The target is a DUF2513 domain-containing protein from Bacillota, possibly a single domain of it.

Target sequence: MGQLHIKGRILQLINENKALWDYEVADKILVEYNLTSDYWKKTVRVTLTDLYSSGLIESLEEKLDDGKHFEQDKILFKFAMTGFGLSRMRDTALL

Starting binder sequence: MSEYIKELAELLRKNGLDDDDADYVLNEFFEAFENSDYSEEEAERAFEFFKKVIPVLARLKKERQ

The two are predicted to dock like this:
């Protein structure tokens, strides 16, 4: 079986770790998929916004970036799976 | 597109956010749109996300003072 699509893998990572900050998700995805550019960091952030708006993940905590992760004063979100997200993962064989 | 921008801009002003914060939010919205497949559904989801971001950003900025 080939490498899992990034969107599905993001859901697995959040579920496996109970909750992850967006920058933690980005770090794990870039390492796992051997990606190195700012384009892929932005792609992960965009993917997370889509998952949140779809109701698959929820934000447990928010803070302002102090410049250490993405960029000074960007909002950082700590994400966790919703019950709907877990149900969708089961239906699409991500669990 | 212009209707999403108008609504986000109004919400930014309503929450007392300055021009730099408005630029940040609008640029992030455009990046979400440009990095997607440009579908109407994805544009609407991005819009709904950033509508929620604005009051959170305002709260966090206020709390830092």

All structures and binding changes here were predicted by a computational model, and none was measured.

Trial 1 combined Ser36Phe and Val56Leu in the binder, and the predicted verdict on binding was steady. In a loop, Phe36 reached the target's Val46 and Asp50, where serine had made no lasting contact. In helix 3, Leu56 kept valine's contact with the target's Glu62 and added Ile75 and Phe77. Contacts from the binder's Ala32 and Lys52 disappeared, perhaps offsetting these additions. Neither mutation was kept.

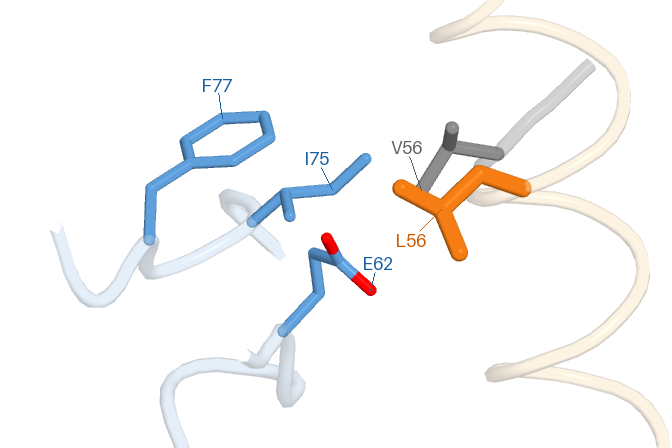
Val56Leu is shown with the old side chain in gray, the new one in orange, and the target's Glu62, Ile75 and Phe77 in blue. Dashes in these pictures mark polar contacts in a single prediction; only those that persist from model to model count as bonds in the text.

Trial 2 paired Glu40Pro with Pro55Glu, which I'd call a winner for predicted binding. Neither helix 3 position held a steady target contact before or after. Elsewhere, the binder's Tyr38 and Glu42 engaged the target's Ser53 and Ser54, while the binder's Arg45 lost its salt bridge to the target's Asp50. Proline lacks a backbone amide hydrogen, so removing one from inside a helix may have helped indirectly. This became the best design so far.

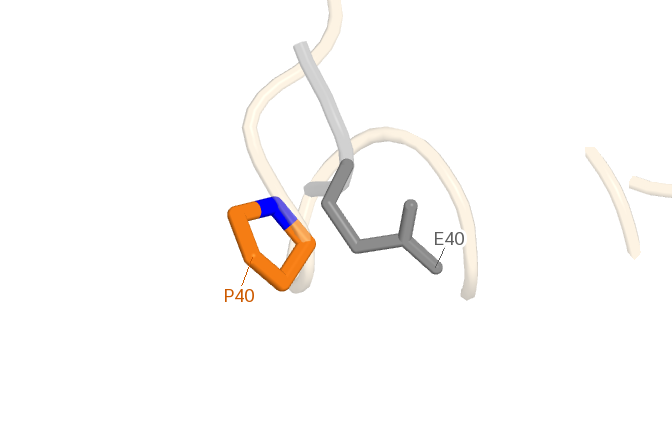
Glu40Pro is shown with the old binder laid onto the new pose and no target residue near enough to draw.

Trial 3 made Ala46Val in helix 3, and predicted binding held about level with the best design so far. Alanine had grazed the target's Ser53, and valine only brushed Thr49 and Ser53. The extra methyl groups apparently found little to cover, and the mutation was dropped.

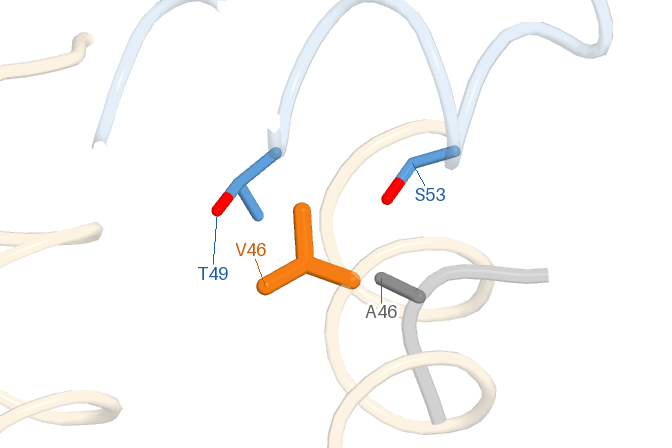
Ala46Val is shown beside the target's Thr49 and Ser53.

Trial 4 introduced Glu28Gly and Lys61Glu, which together seemed unfavorable to predicted binding. Glycine removed the salt bridge from binder helix 2 to the target's Arg45, and it generally destabilizes helices. Lys61 had rested against the target's Asp73, whereas glutamate only skimmed Leu64 and Asp73, offering negative charge to an acidic neighbor. Either mutation could have caused the loss, and both were discarded.

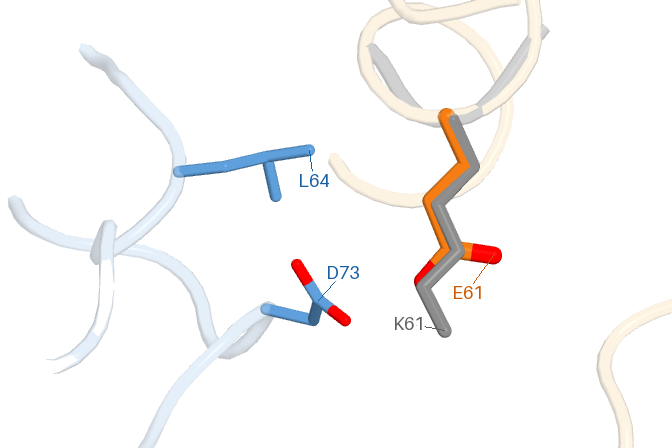
Lys61Glu is shown with the target's Leu64 and Asp73.

Trial 5 tested the reversal Pro40Glu, which gave essentially no change in computed affinity. Neither side chain made lasting contact with the target. Since proline was dispensable here, Pro55Glu was the likelier source of the gain in trial 2. Pro40 stayed in the design.

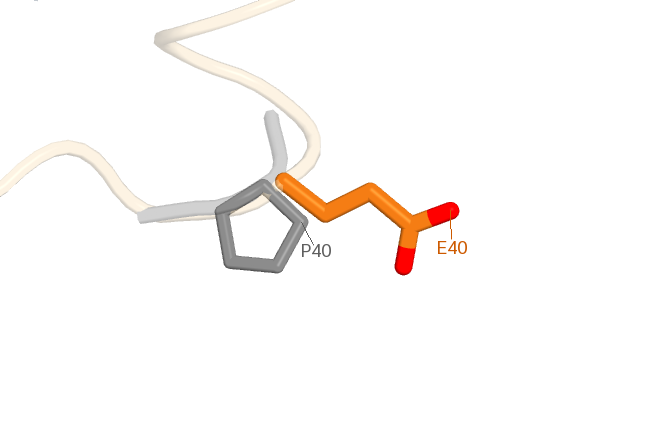
Pro40Glu is shown with no target residue within drawing range.

In trial 6, under Ala46Asn, predicted binding was preserved. Asparagine turned alanine's glancing contact with the target's Ser53 into a hydrogen bond. Polar groups give up bonds to water when they pair, which may explain why this brought no clear benefit. Ala46 was retained.

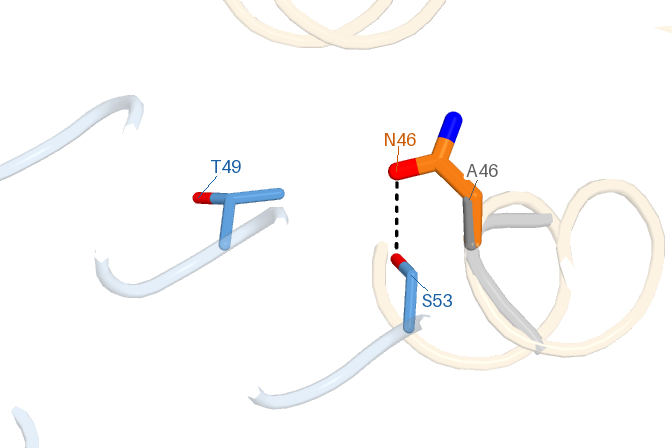
Ala46Asn is shown next to the target's Thr49 and Ser53.

Trial 7 combined Tyr24Glu and Lys52His, and the modelled verdict was worsened binding. In helix 2, Tyr24 had lain against the target's Lys74 and hydrogen-bonded to the Ile75 backbone. Glutamate formed a salt bridge with Lys74 but also came near the like-charged Glu71. In helix 3, His52 leaned on the target's Phe77, which lysine had only grazed. Repulsion and the loss of Ile75 contacts from the binder's Val53 and Leu57 were plausible costs, though the mutations were not tested apart. Neither was kept.

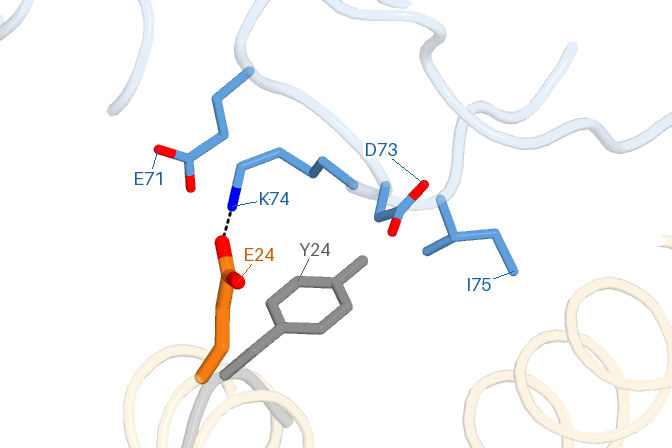
Tyr24Glu is shown among the target's Glu71, Asp73, Lys74 and Ile75.

Trial 8 made Leu57Met in helix 3, and I'd count it a gain for predicted binding. Leucine had touched the target's Ile75, while methionine reached both Ile75 and Lys74. The binder's Asp20 and Asp21 also formed salt bridges with Lys74, and its Tyr24 traded the Ile75 hydrogen bond for one to the target's Arg45. A flexible, unbranched side chain may have fitted this strand more comfortably. Met57 joined the best design so far.

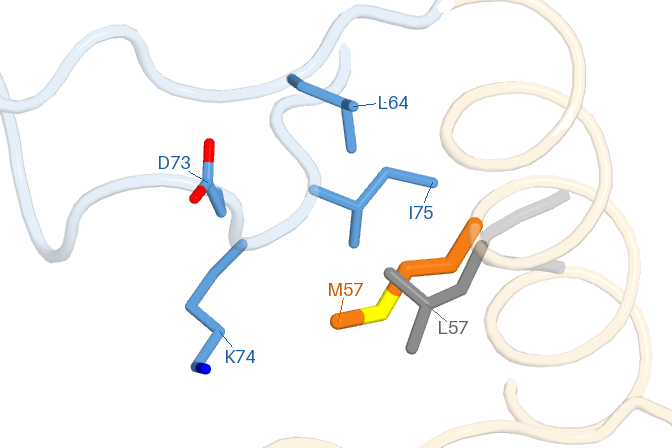
Leu57Met is shown with the target's Leu64, Asp73, Lys74 and Ile75.

Trial 9 made Leu60Phe, also in helix 3, and predicted binding deteriorated sharply. Both side chains lay against the target's Glu62, Lys63 and Leu64, so the local contacts did not explain the drop. The bulkier ring may have shifted the binder, whose Asp20 and Asp21 lost their salt bridges to the target's Lys74. Leu60 stayed.

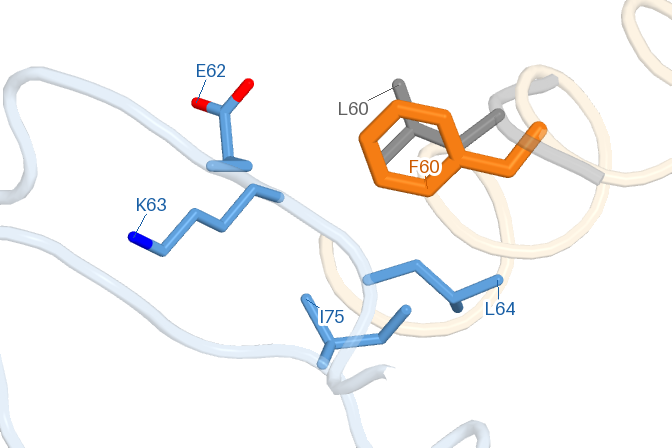
Leu60Phe is shown against the target's Glu62, Lys63, Leu64 and Ile75.

Trial 10 tried Leu60Ser, which appeared strongly unfavorable to predicted binding. Serine still touched the target's Leu64 but no longer reached Glu62 or Lys63, and the same Lys74 salt bridges vanished. With both a larger and a smaller residue faring badly, the site seemed to suit leucine's particular size and shape. Serine was rejected.

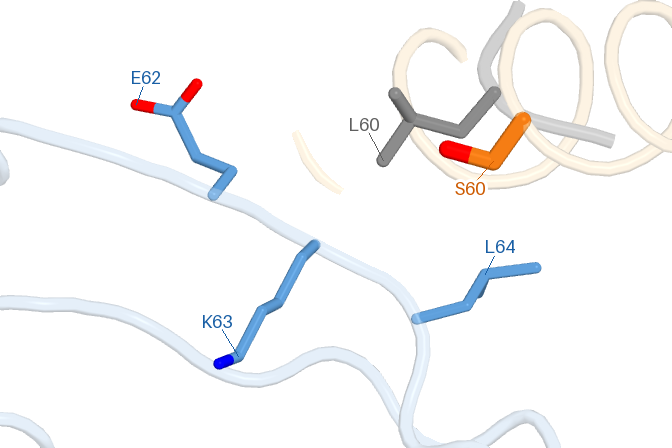
Leu60Ser is shown with the target's Glu62, Lys63 and Leu64.

Trial 11 paired Lys52Arg with Leu60Phe and produced a large loss in computed affinity. Arginine reproduced lysine's hydrogen bond to the target's Ser59 and salt bridge to Glu62. Phe60 added the target's Ile75 to leucine's contacts, to no avail. Given trial 9, phenylalanine was the likely cause, and the pair was dropped.

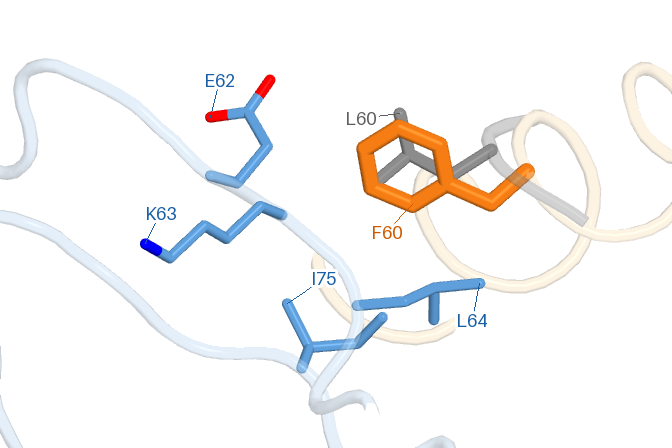
Leu60Phe, from the double mutant, is shown near the target's Glu62, Lys63, Leu64 and Ile75.

In trial 12, under Tyr24Leu, predicted binding was improved. Leucine gave up tyrosine's hydrogen bond to the target's Arg45, kept its contacts with Glu71 and Lys74, and added Asp73. The binder's Glu31 gained a salt bridge to the target's Lys42, although Asp20 and Asp21 lost theirs to Lys74. Charged side chains have nonpolar stems, and compact leucine may have nestled among them better than a ring did. This became the best design so far.

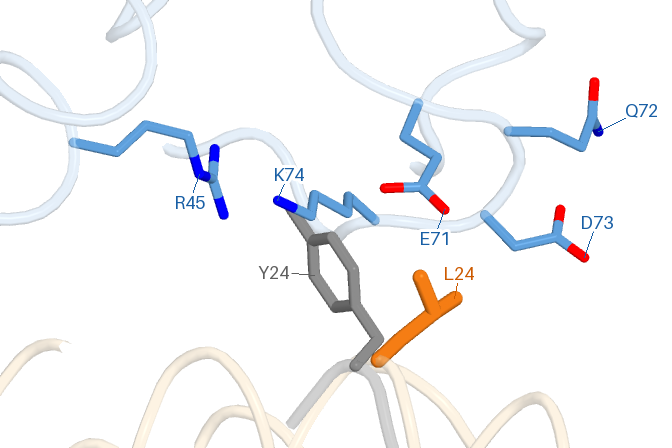
Tyr24Leu is shown with the target's Arg45, Glu71, Gln72, Asp73 and Lys74.

Trial 13 combined Ala22Val and Leu24Tyr in helix 2, and the predicted verdict was much worse binding. Position 22 had no steady target contact in either form. Tyrosine made hydrogen bonds to the target's Arg45 and Ile75 backbone but gave up leucine's contacts with Glu71 and Asp73. This agreed with trial 12, though valine, a poorer helix former than alanine, may have contributed. Both mutations were discarded.

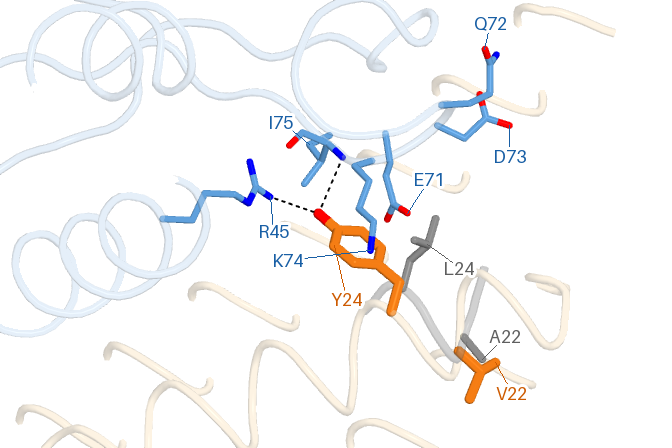
Leu24Tyr and Ala22Val are shown with the target's Arg45 and Glu71 through Ile75.

Trial 14 made the reversal Met57Leu, which I'd call a heavy loser for predicted binding. Either residue touched the target's Ile75, but with leucine the binder's Lys52 left the target's Phe77 and its Lys61 left Leu64. These modest changes hardly accounted for so large a drop, although the result reinforced trial 8. Met57 stayed.

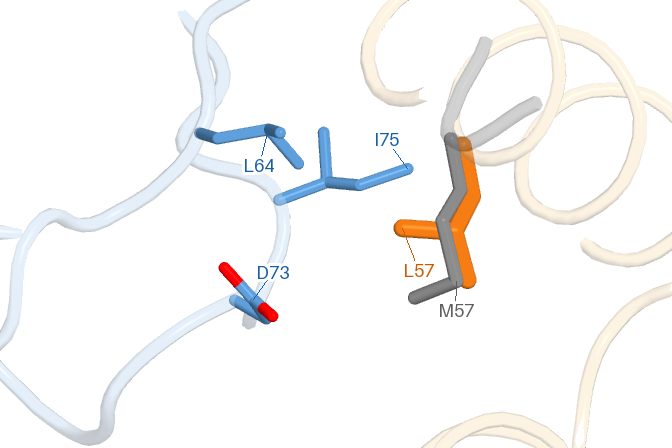
Met57Leu is shown beside the target's Leu64, Asp73 and Ile75.

Trial 15 made Ala46Phe, and predicted binding held roughly steady. Where alanine had just reached the target's Ser53, the ring covered Val46, Thr49 and Asp50. However, the binder's Tyr38 lost its contacts with the target's Asp50 and Ser53, and its Glu42 lost the hydrogen bond to Ser54. One set of contacts seemed to replace another, and alanine was kept.

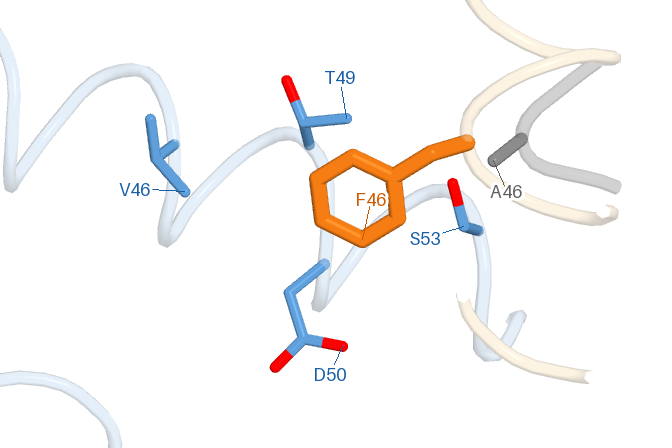
Ala46Phe is shown with the target's Val46, Thr49, Asp50 and Ser53.

Trial 16 tested Met57Ile, which proved unfavorable to modelled binding. Isoleucine kept the contact with the target's Ile75 and added Leu64, but the binder's Leu24 came away from the target's Lys74 and its Lys52 from Phe77. Both branched residues tried here had now trailed methionine, suggesting that shape mattered beyond hydrophobicity. The mutation was dropped.

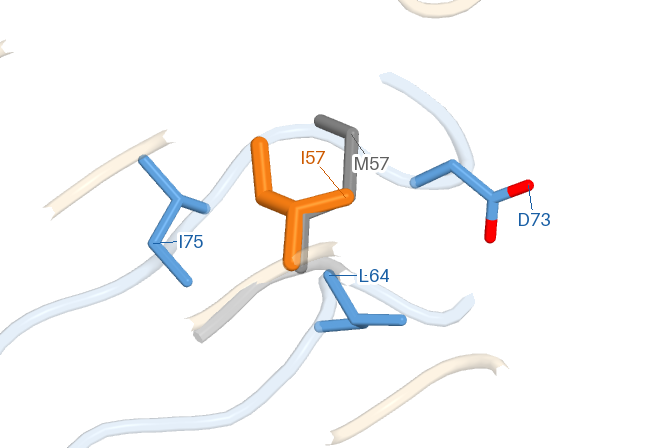
Met57Ile is shown with the target's Leu64, Asp73 and Ile75.

Trial 17 revisited Lys52Arg with Leu60Phe, now alongside Leu24, and gave a loss in computed affinity. Arginine kept lysine's salt bridge to the target's Glu62 and exchanged a Phe77 contact for a hydrogen bond to Ser59. Phe60 touched the same residues as leucine, while the binder's Lys61 lost contact with the target's Leu64. The penalty was milder than in trial 11, but phenylalanine remained the likely cause. Neither mutation was kept.

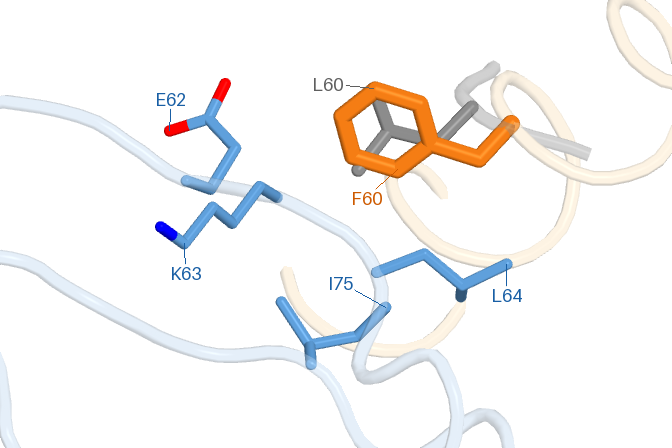
Leu60Phe, in the binder carrying Leu24, is shown with the target's Glu62, Lys63, Leu64 and Ile75.

In trial 18, under Phe49Lys, predicted binding was impaired. From helix 3, phenylalanine had spanned the target's Thr49, Tyr52 and Phe77, whereas lysine retained only Tyr52. A slim, charged side chain probably covered this partly aromatic patch poorly, so Phe49 stayed.

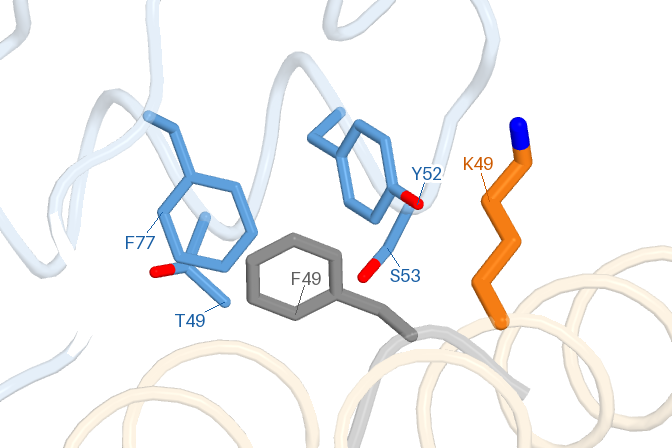
Phe49Lys is shown with the target's Thr49, Tyr52, Ser53 and Phe77.

The overall best design came from trial 12 and carried Tyr24Leu, Glu40Pro, Pro55Glu and Leu57Met. It was predicted to bind far better than the starting binder, with a confidently modelled interface.

Final binder sequence: MSEYIKELAELLRKNGLDDDDADLVLNEFFEAFENSDYSPEEAERAFEFFKKVIEVMARLKKERQ

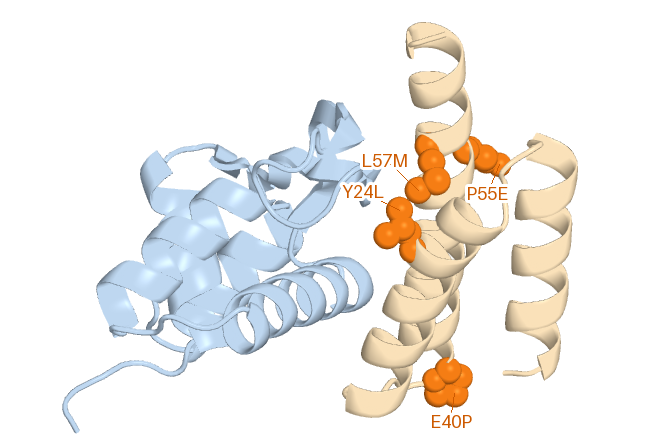
The final complex is shown with the target in pale blue, the binder in pale orange, and the side chains that differ from the start as orange spheres.

For this target, the predictions favored well-fitted nonpolar side chains on the binder: Phe49 over the target's Thr49, Tyr52 and Phe77, Met57 against Ile75, Leu60 along Glu62 to Leu64, and Leu24 among Glu71, Asp73 and Lys74. Complementary charges surrounded these, with the binder's Glu28 and Glu31 facing the target's Arg45 and Lys42, its Lys52 and Arg59 facing Glu62, and its Lys61 and Arg64 facing Asp73. None of those charges was tested alone. Binder positions 40 and 46 tolerated every replacement tried.

In the binder, the predictions argued against phenylalanine or serine at position 60, branched residues at 57, lysine at 49 and tyrosine at 24. Less certainly, they also disfavored proline at 55, glycine at 28, and acidic residues at 24 or 61, near the target's own negative charges. Throughout, they appeared to reward a good fit more than added bulk or extra hydrogen bonds.